# Tuning an antibody Fv against a rhodanese domain-containing protein

The target was a rhodanese domain-containing protein. The binder, an antibody Fv, sat against an acidic helix and its neighbouring strands and loops.

Target sequence: MKKSKFLLLIGLGVSMSLSTSLAYAEEAEAYRETKLGLYLSAEEAYELIQEDDSAVLIDVRDPIEIKFTGFAEPTDIHVPWVLADREQFDDKSETWPSKKNTGFESQVKAEIEALDVDQNDPIIVMCRSGATRSAPAVDVITDMGYSEVYSVTDGFEGSKLEDGDSGGVRAKDGWRNSGLPWSYKINPDVVWKPEN

Starting Fv: VH: QVQLVQSGAEVKKPGASVKVSCKAFGYTFTSRIMHWVRQAPGQGLEWVGWIFPNVGRTRYAQKFQGRVTMTRDTSISTAYMELSRLRSDDTAVYYCARRKQRTRDLILDYWGQGTMVTVSS VL: DIQMTQSPSSVSASVGDRVTIACQASQSIKDDLNWYQQRPGKAPQLLIYKASTLHSGVPSRFSGSGSGTDFTLTINSLQPEDFATYYCQQYGSYPRTFGGGTKLEIK

Predicted structure:
Amino acid sequence: MKKSKFLLLIGLGVSMSLSTSLAYAEEAEAYRETKLGLYLSAEEAYELIQEDDSAVLIDVRDPIEIKFTGFAEPTDIHVPWVLADREQFDDKSETWPSKKNTGFESQVKAEIEALDVDQNDPIIVMCRSGATRSAPAVDVITDMGYSEVYSVTDGFEGSKLEDGDSGGVRAKDGWRNSGLPWSYKINPDVVWKPEN
Amino acid sequence: QVQLVQSGAEVKKPGASVKVSCKAFGYTFTSRIMHWVRQAPGQGLEWVGWIFPNVGRTRYAQKFQGRVTMTRDTSISTAYMELSRLRSDDTAVYYCARRKQRTRDLILDYWGQGTMVTVSS
Amino acid sequence: DIQMTQSPSSVSASVGDRVTIACQASQSIKDDLNWYQQRPGKAPQLLIYKASTLHSGVPSRFSGSGSGTDFTLTINSLQPEDFATYYCQQYGSYPRTFGGGTKLEIK
Repeated sequence: MKKSKFLLLIGLGVSMSLSTSLAYAEEAEAYRETKLGLYLSAEEAYELIQEDDSAVLIDVRDPIEIKFTGFAEPTDIHVPWVLADREQFDDKSETWPSKKNTGFESQVKAEIEALDVDQNDPIIVMCRSGATRSAPAVDVITDMGYSEVYSVTDGFEGSKLEDGDSGGVRAKDGWRNSGLPWSYKINPDVVWKPEN
Repeated sequence: QVQLVQSGAEVKKPGASVKVSCKAFGYTFTSRIMHWVRQAPGQGLEWVGWIFPNVGRTRYAQKFQGRVTMTRDTSISTAYMELSRLRSDDTAVYYCARRKQRTRDLILDYWGQGTMVTVSS
Repeated sequence: DIQMTQSPSSVSASVGDRVTIACQASQSIKDDLNWYQQRPGKAPQLLIYKASTLHSGVPSRFSGSGSGTDFTLTINSLQPEDFATYYCQQYGSYPRTFGGGTKLEIK
């Protein structure tokens, strides 16, 4: 499979201002590569979903993210890759760390099979920003034998703004900021149920 | 401005292949699905299939499966449709048409000028 | 496949007339229906999508209605530029299919 075309070109930062370099580096953060090397932006994911009835959209965010930031309307499956670990504290980030959903593989497999997804059907995996979670989730699904599994590179919330009063707010790109259908309403038939 | 410019008319013999090109201007070629639609002389429109230029995924009408191949060259923003084992009933004008983004409805908002392919002995 | 049946296949009318063109789907497509206009020698141009929504720049004398299986395109007060062939297209199912067309000719 082709590798990501967004190879890191880290050597570009020497002539940039500190503030621009920090914002650029965060915005230019590479999405994690996958075994298949298949990537879509949120807009491209929606384009495919609208033309291909067999396409399946999987949200791998923590349920609390959905509650407060929204839910993409065409989402078919929700299984979190990680969850906030409220029993621990990470001194570096000054918040709760994440812990892996140890049931992810069995849970996502059950959901995919319940929808009768063929091994060649497009499966599209989305997290918050595309940086860390969707890629390893894609590889787990690929290892189940699915041949067309995409990581969404800008996620649901997208990238942080560079400058201004809203610097650090995720308001650039991503499903929510690209005019795609989403709301704060959840679909009870889709959302993850942690006691299963 | 958005524009789709197709290759010129072609005359082919039965059994040959034809490859029609469609060069895109004025938008991000890789982020939009491109449809192909044909029209035989004096007849209606017939959907052939689509290509998603980002990754090259295609979908073809069953009628053309096995004879049509849609490809693209992202470096020159150009989509291609190749039809093999041509028959006289493949004589038609072949159009490329762009799918409009940010809508759940299928909207083909910009069309190429068409490429006449004539299959005769 | 969903068959799209247009009627009439042709119609003669005069400038200023009101014309109605019908399109019937072989099974329900909800409101996933487009109307295209094609002038001789030109590519089709979108008029109406989602059964009744006018595309940007389309004159208000065009209107669409219907849902399920039965749809109509209405042209009020025909203008000289309206003499063309009209096609419906469904996008509720694969393959995408067009009606056979209705040729609108000057009387």

The site centred on target residues E44 to D53, flanked by L40, P122, E148, Y150 and L180. Binder residues are marked HC (heavy chain) or LC (light chain), and unmarked residues are the target's. Numbering is sequential along each chain. All structures and outcomes here were computed, by assessing predicted interfaces, and none was measured.

Each step was made on the best design so far, called the reference, and compared with it.

## Step 1: HC N54V and HC I107S

HC N54, in CDR-H2, hydrogen-bonded to E44, while HC I107, in CDR-H3, had no lasting target contact. With valine and serine in their places, predicted binding was improved, and both were kept.

The valine only grazed L40 and E44, but HC S31 now hydrogen-bonded to E44. HC W50 gained a bond to the E51 backbone and HC R99 to Q50, while LC Y94 lost its bonds to E51. This rearrangement may explain the gain, though neither replacement was isolated.

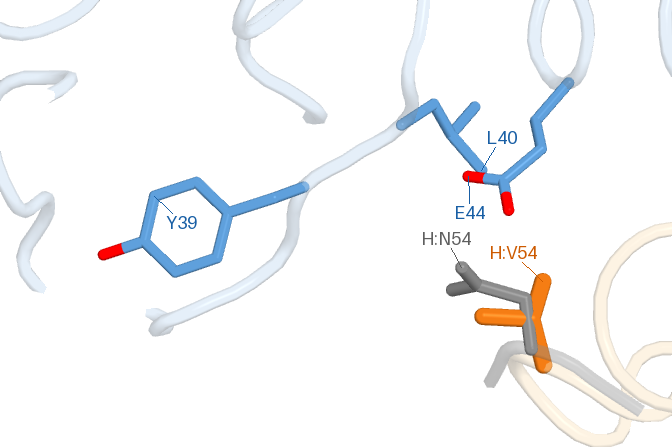
HC N54V beside Y39, L40 and E44, with the old side chain gray, the new one orange and target residues blue. In every panel, a dashed line is a polar contact in that particular model; a bond that most other predictions lack is treated as absent in the text.

## Step 2: HC V55M and HC R57Y

In CDR-H2, HC V55 rested against Y150, and HC R57 formed salt bridges with D52 and E148. The methionine and tyrosine variant was far less likely to bind, by the model. It could not be placed reliably, perhaps because tyrosine cannot balance those carboxylates, although the longer methionine may also have interfered.

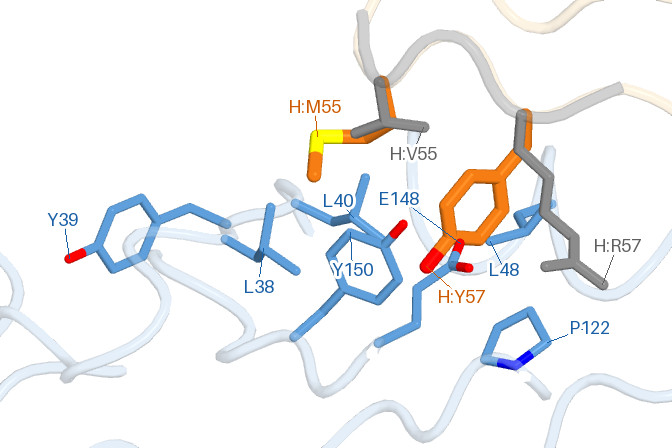
HC V55M and HC R57Y laid onto the reference pose, near L48, P122, E148 and Y150.

## Step 3: HC R99N and HC Q101N

Two CDR-H3 residues became asparagine: HC R99, which paired with E47 and E51 and hydrogen-bonded to Q50, and HC Q101, which bonded to E43. Predicted binding was much weaker, and no dependable complex emerged. Short, neutral asparagine probably could not stand in for the arginine.

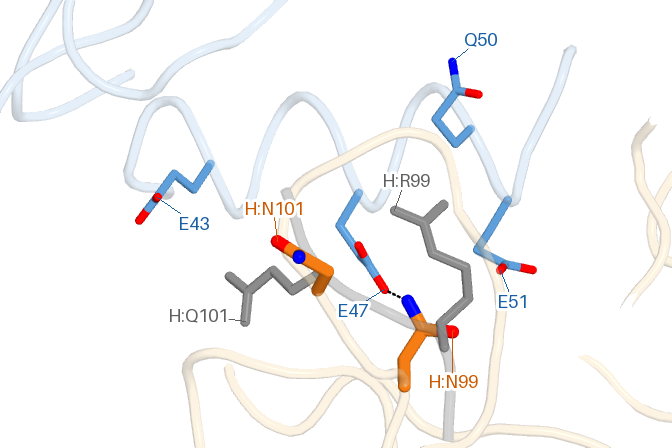
HC R99N and HC Q101N with E43, E47, Q50 and E51.

## Step 4: HC V55I and LC R96G

These replacements enlarged HC V55, next to Y150, and removed the CDR-L3 arginine that formed a salt bridge with E51. The modelled interaction got much weaker. The binding geometry was uncertain, but leaving E51 without one of its positive partners was a plausible cause.

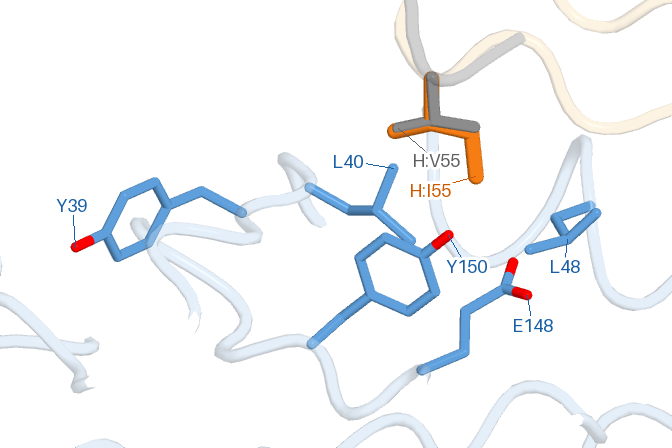
HC V55I laid onto the reference pose, near L40, L48 and Y150.

## Step 5: HC R104Y and LC R96G

LC R96 again became glycine, this time alongside tyrosine for HC R104, a CDR-H3 residue that paired with E73 and touched P181. Predicted binding was sharply reduced, leaving no trustworthy pose. Together with step 4, this cast suspicion on losing LC R96, although that replacement was never tested alone.

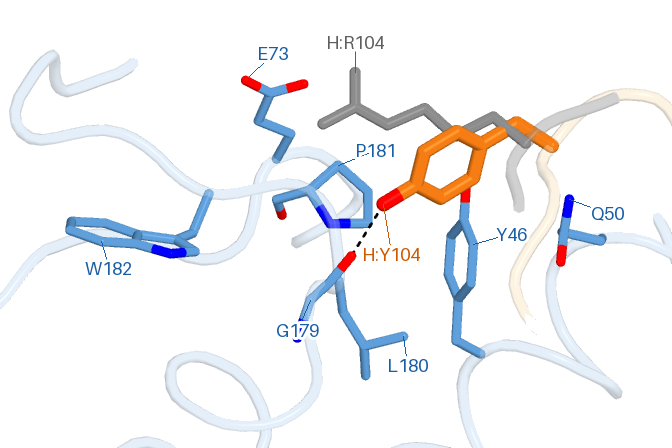
HC R104Y near Y46, E73 and P181.

## Step 6: HC R57K and HC K100T

Besides its salt bridges, HC R57 touched P122 and bonded to the N120 backbone. HC K100, in CDR-H3, had no steady partner. The lysine and threonine variant was predicted to bind more tightly and became the reference.

HC K57 retained the bridges to D52 and E148 and lay against L48. HC R32 gained a salt bridge with E47, while CDR-H3 lost hydrogen bonds to Q50 and E43 and its contact with P181. Preserving the charge likely made lysine acceptable, but either replacement could have supplied the gain.

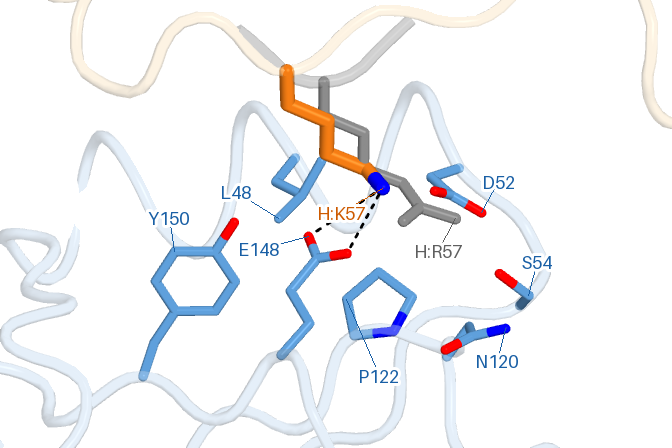
HC R57K among L48, D52, P122 and E148.

## Step 7: HC T103L and HC D109G

Within CDR-H3, HC T103 leaned on Y46, and HC D109 made no persistent contact. Leucine and glycine made the modelled interaction stronger, so both were carried forward. HC L103 hydrogen-bonded to Q50 through its own backbone, which suggested that the pair had helped by adjusting the loop's shape.

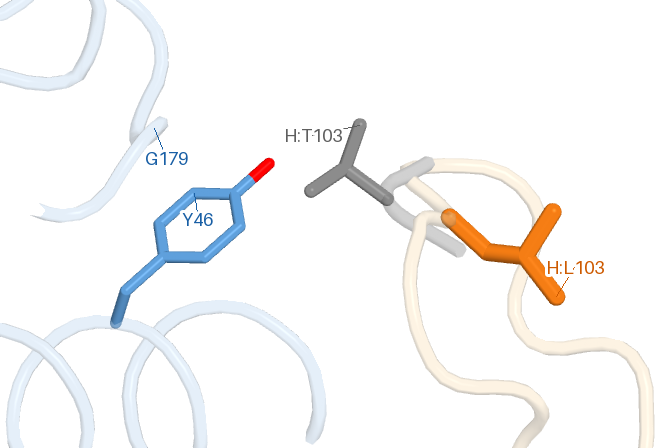
HC T103L near Y46 and G179.

## Step 8: HC K57T and HC R59Y

HC K57 bridged to D52 and E148, and its CDR-H2 neighbour HC R59 also paired with D52. With threonine and tyrosine there, predicted binding was far weaker. The Fv shifted, the threonine merely brushed E148 and Y150, and the tyrosine found no stable partner. This acidic patch apparently needed positive charge opposite it.

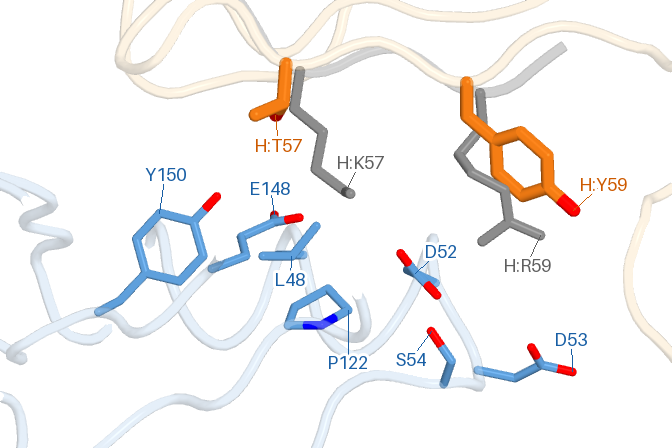
HC K57T and HC R59Y with D52, E148 and Y150.

## Step 9: HC R99Q

This single replacement put glutamine where HC R99 had paired with E47 and E51. By the model, the Fv became much less likely to bind, and its position was unresolved. Glutamine can donate hydrogen bonds but has no charge, so polarity alone seemed insufficient.

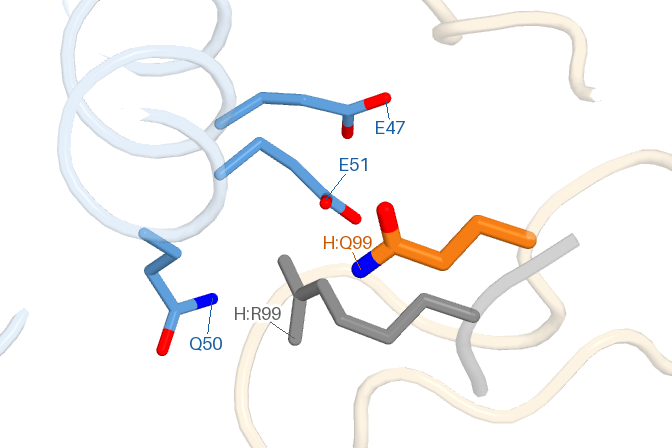
HC R99Q beside E47, Q50 and E51.

## Step 10: HC R32Y and HC I33Y

In CDR-H1, HC R32 paired with E47, while HC I33 nestled against E47 and E51 and bonded to E47 through its backbone. Tyrosine at both positions greatly reduced predicted binding. No reliable pose remained to show whether lost charge, added bulk or both were responsible.

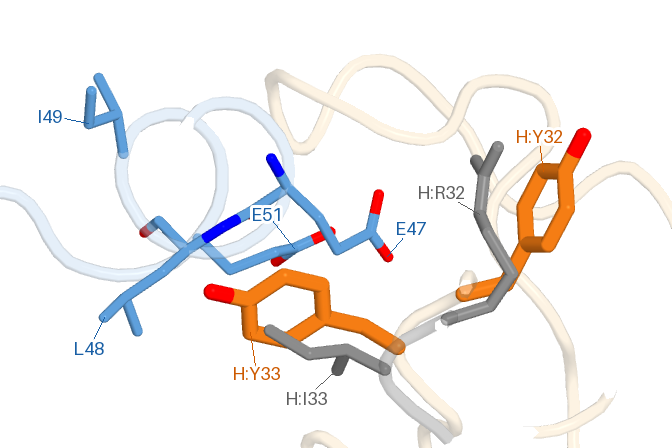
HC R32Y and HC I33Y laid onto the reference pose, near E47, L48 and E51.

## Step 11: HC R102D

HC R102, in CDR-H3, had paired with E43 in the starting design but by now had no regular contact. Reversing its charge improved predicted binding, giving a new reference. The aspartate had no steady partner either, and HC R104 lost its bridge to E73, so the contacts did not explain the gain.

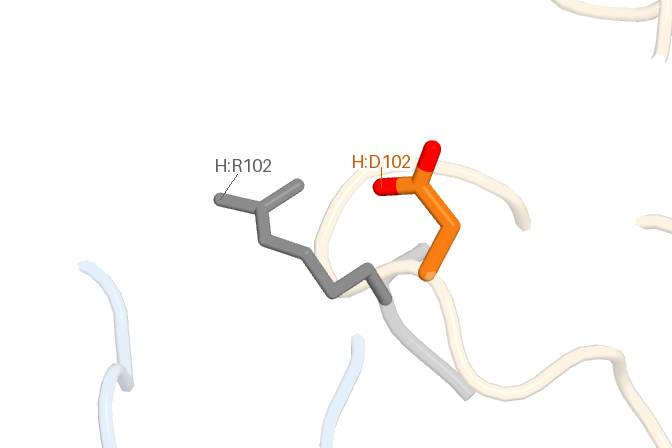
HC R102D with the old binder laid onto the new pose and no target residue close enough to draw.

## Step 12: HC R99A

HC R99, which bridged to E47 and E51 and lay along Q50, was trimmed to alanine. This variant was predicted to bind more weakly. Alanine made no lasting contact, though HC L103 regained a backbone bond to Q50. The missing salt bridges probably caused the loss, but did not explain why it was milder than with glutamine, tested on an earlier reference.

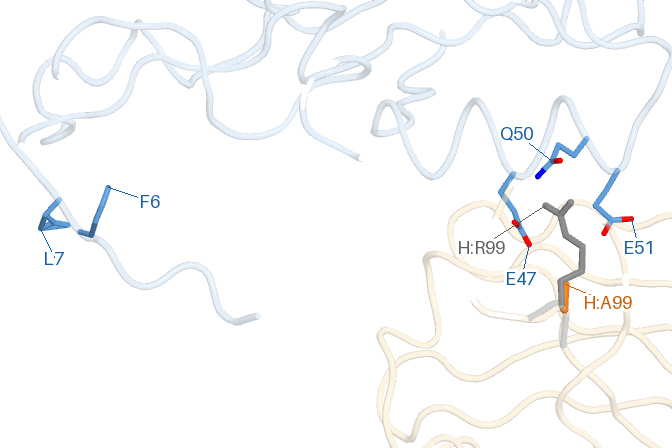
HC R99A near E47, Q50 and E51.

## Step 13: HC V54H

Histidine replaced HC V54, which now sat against E44. The modelled interaction got weaker. The histidine kept that contact and even added a hydrogen bond to the Y39 backbone, so the contacts offered no clear cause. Accommodating a larger polar ring may have cost more than the bond returned.

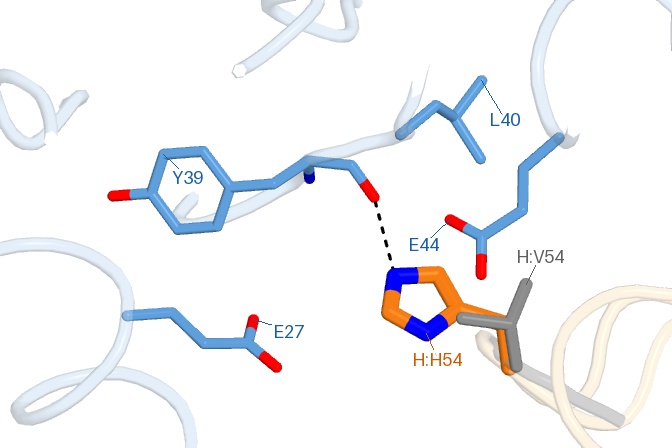
HC V54H beside Y39, L40 and E44.

## Step 14: HC V54H and HC K57S

The same replacement beside E44 was combined with serine for HC K57, the partner of L48, D52 and E148. Predicted binding was greatly reduced. Histidine behaved as before, while serine held none of the lysine's contacts. The larger drop than in step 13 pointed to the value of the lysine's reach and charge.

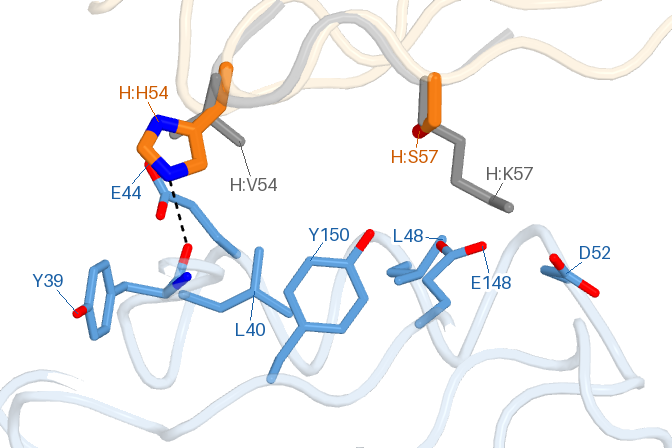
HC V54H and HC K57S with Y39, E44, D52 and E148.

## Step 15: HC S31Y and HC D102L

HC S31, in CDR-H1, hydrogen-bonded to E44, whereas HC D102 had no consistent contact. Predicted binding was weaker with tyrosine and leucine.

In a shifted pose, the tyrosine touched E44 without bonding to it, and the leucine met L180. HC R32 switched from E47 to E43, and LC Y94 reached D53. The new contacts seemingly did not repay the disturbed polar ones.

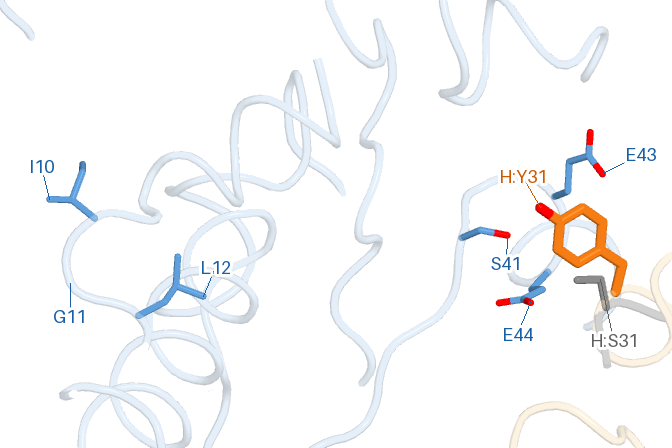
HC S31Y near S41, E43 and E44.

## Step 16: HC S31G and HC R99S

Glycine removed the HC S31 hydroxyl that bonded to E44, and serine replaced HC R99 opposite E47, Q50 and E51. The result was less likely to bind, by the model. Glycine only skimmed E44 and E47, and serine scarcely reached E47, so both were probably too short to sustain the polar contacts.

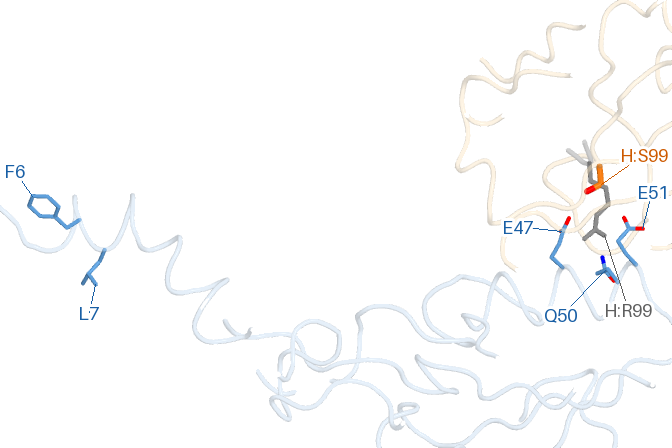
HC R99S beside E47, Q50 and E51.

## The final design

The best design was the reference from step 11, carrying HC N54V, HC R57K, HC K100T, HC R102D, HC T103L, HC I107S and HC D109G. It was predicted to bind far more tightly than the start, with a confidently modelled interface.

Final Fv: VH: QVQLVQSGAEVKKPGASVKVSCKAFGYTFTSRIMHWVRQAPGQGLEWVGWIFPVVGKTRYAQKFQGRVTMTRDTSISTAYMELSRLRSDDTAVYYCARRTQDLRDLSLGYWGQGTMVTVSS VL: DIQMTQSPSSVSASVGDRVTIACQASQSIKDDLNWYQQRPGKAPQLLIYKASTLHSGVPSRFSGSGSGTDFTLTINSLQPEDFATYYCQQYGSYPRTFGGGTKLEIK

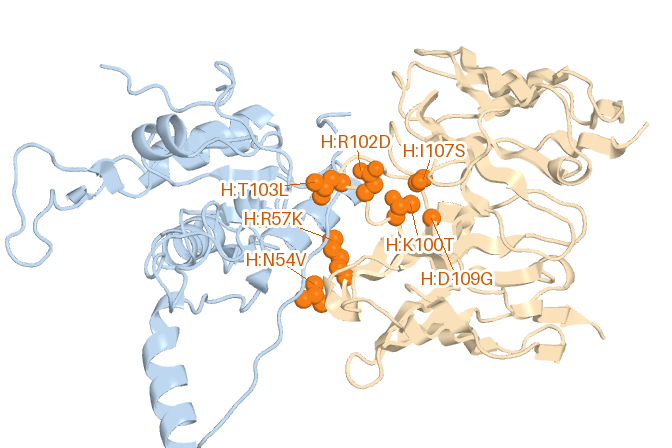
The final complex, with the target pale blue, the binder pale orange and side chains that differ from the start as orange spheres.

## What this target wanted from a binder

The predictions favored long, positive side chains facing specific carboxylates. The best evidence was for arginine at HC 99, against E47 and E51, and lysine or arginine at HC 57, against D52 and E148. HC R32, HC R59 and LC R96 fitted the pattern but were changed only in pairs. Positive charge without a steady partner was dispensable at HC 100 and HC 102.

Near E44, the predictions favored compact residues: serine at HC 31 and valine at HC 54. HC I33, HC W50 and HC F52 covered the helix, HC H35 bonded to E51, HC V55 met Y150, and HC L103 met L180, though their individual contributions were untested.

The changes to avoid, by the model, were neutralizing the central salt bridges and introducing bulky rings at HC 31 to 33 or HC 54.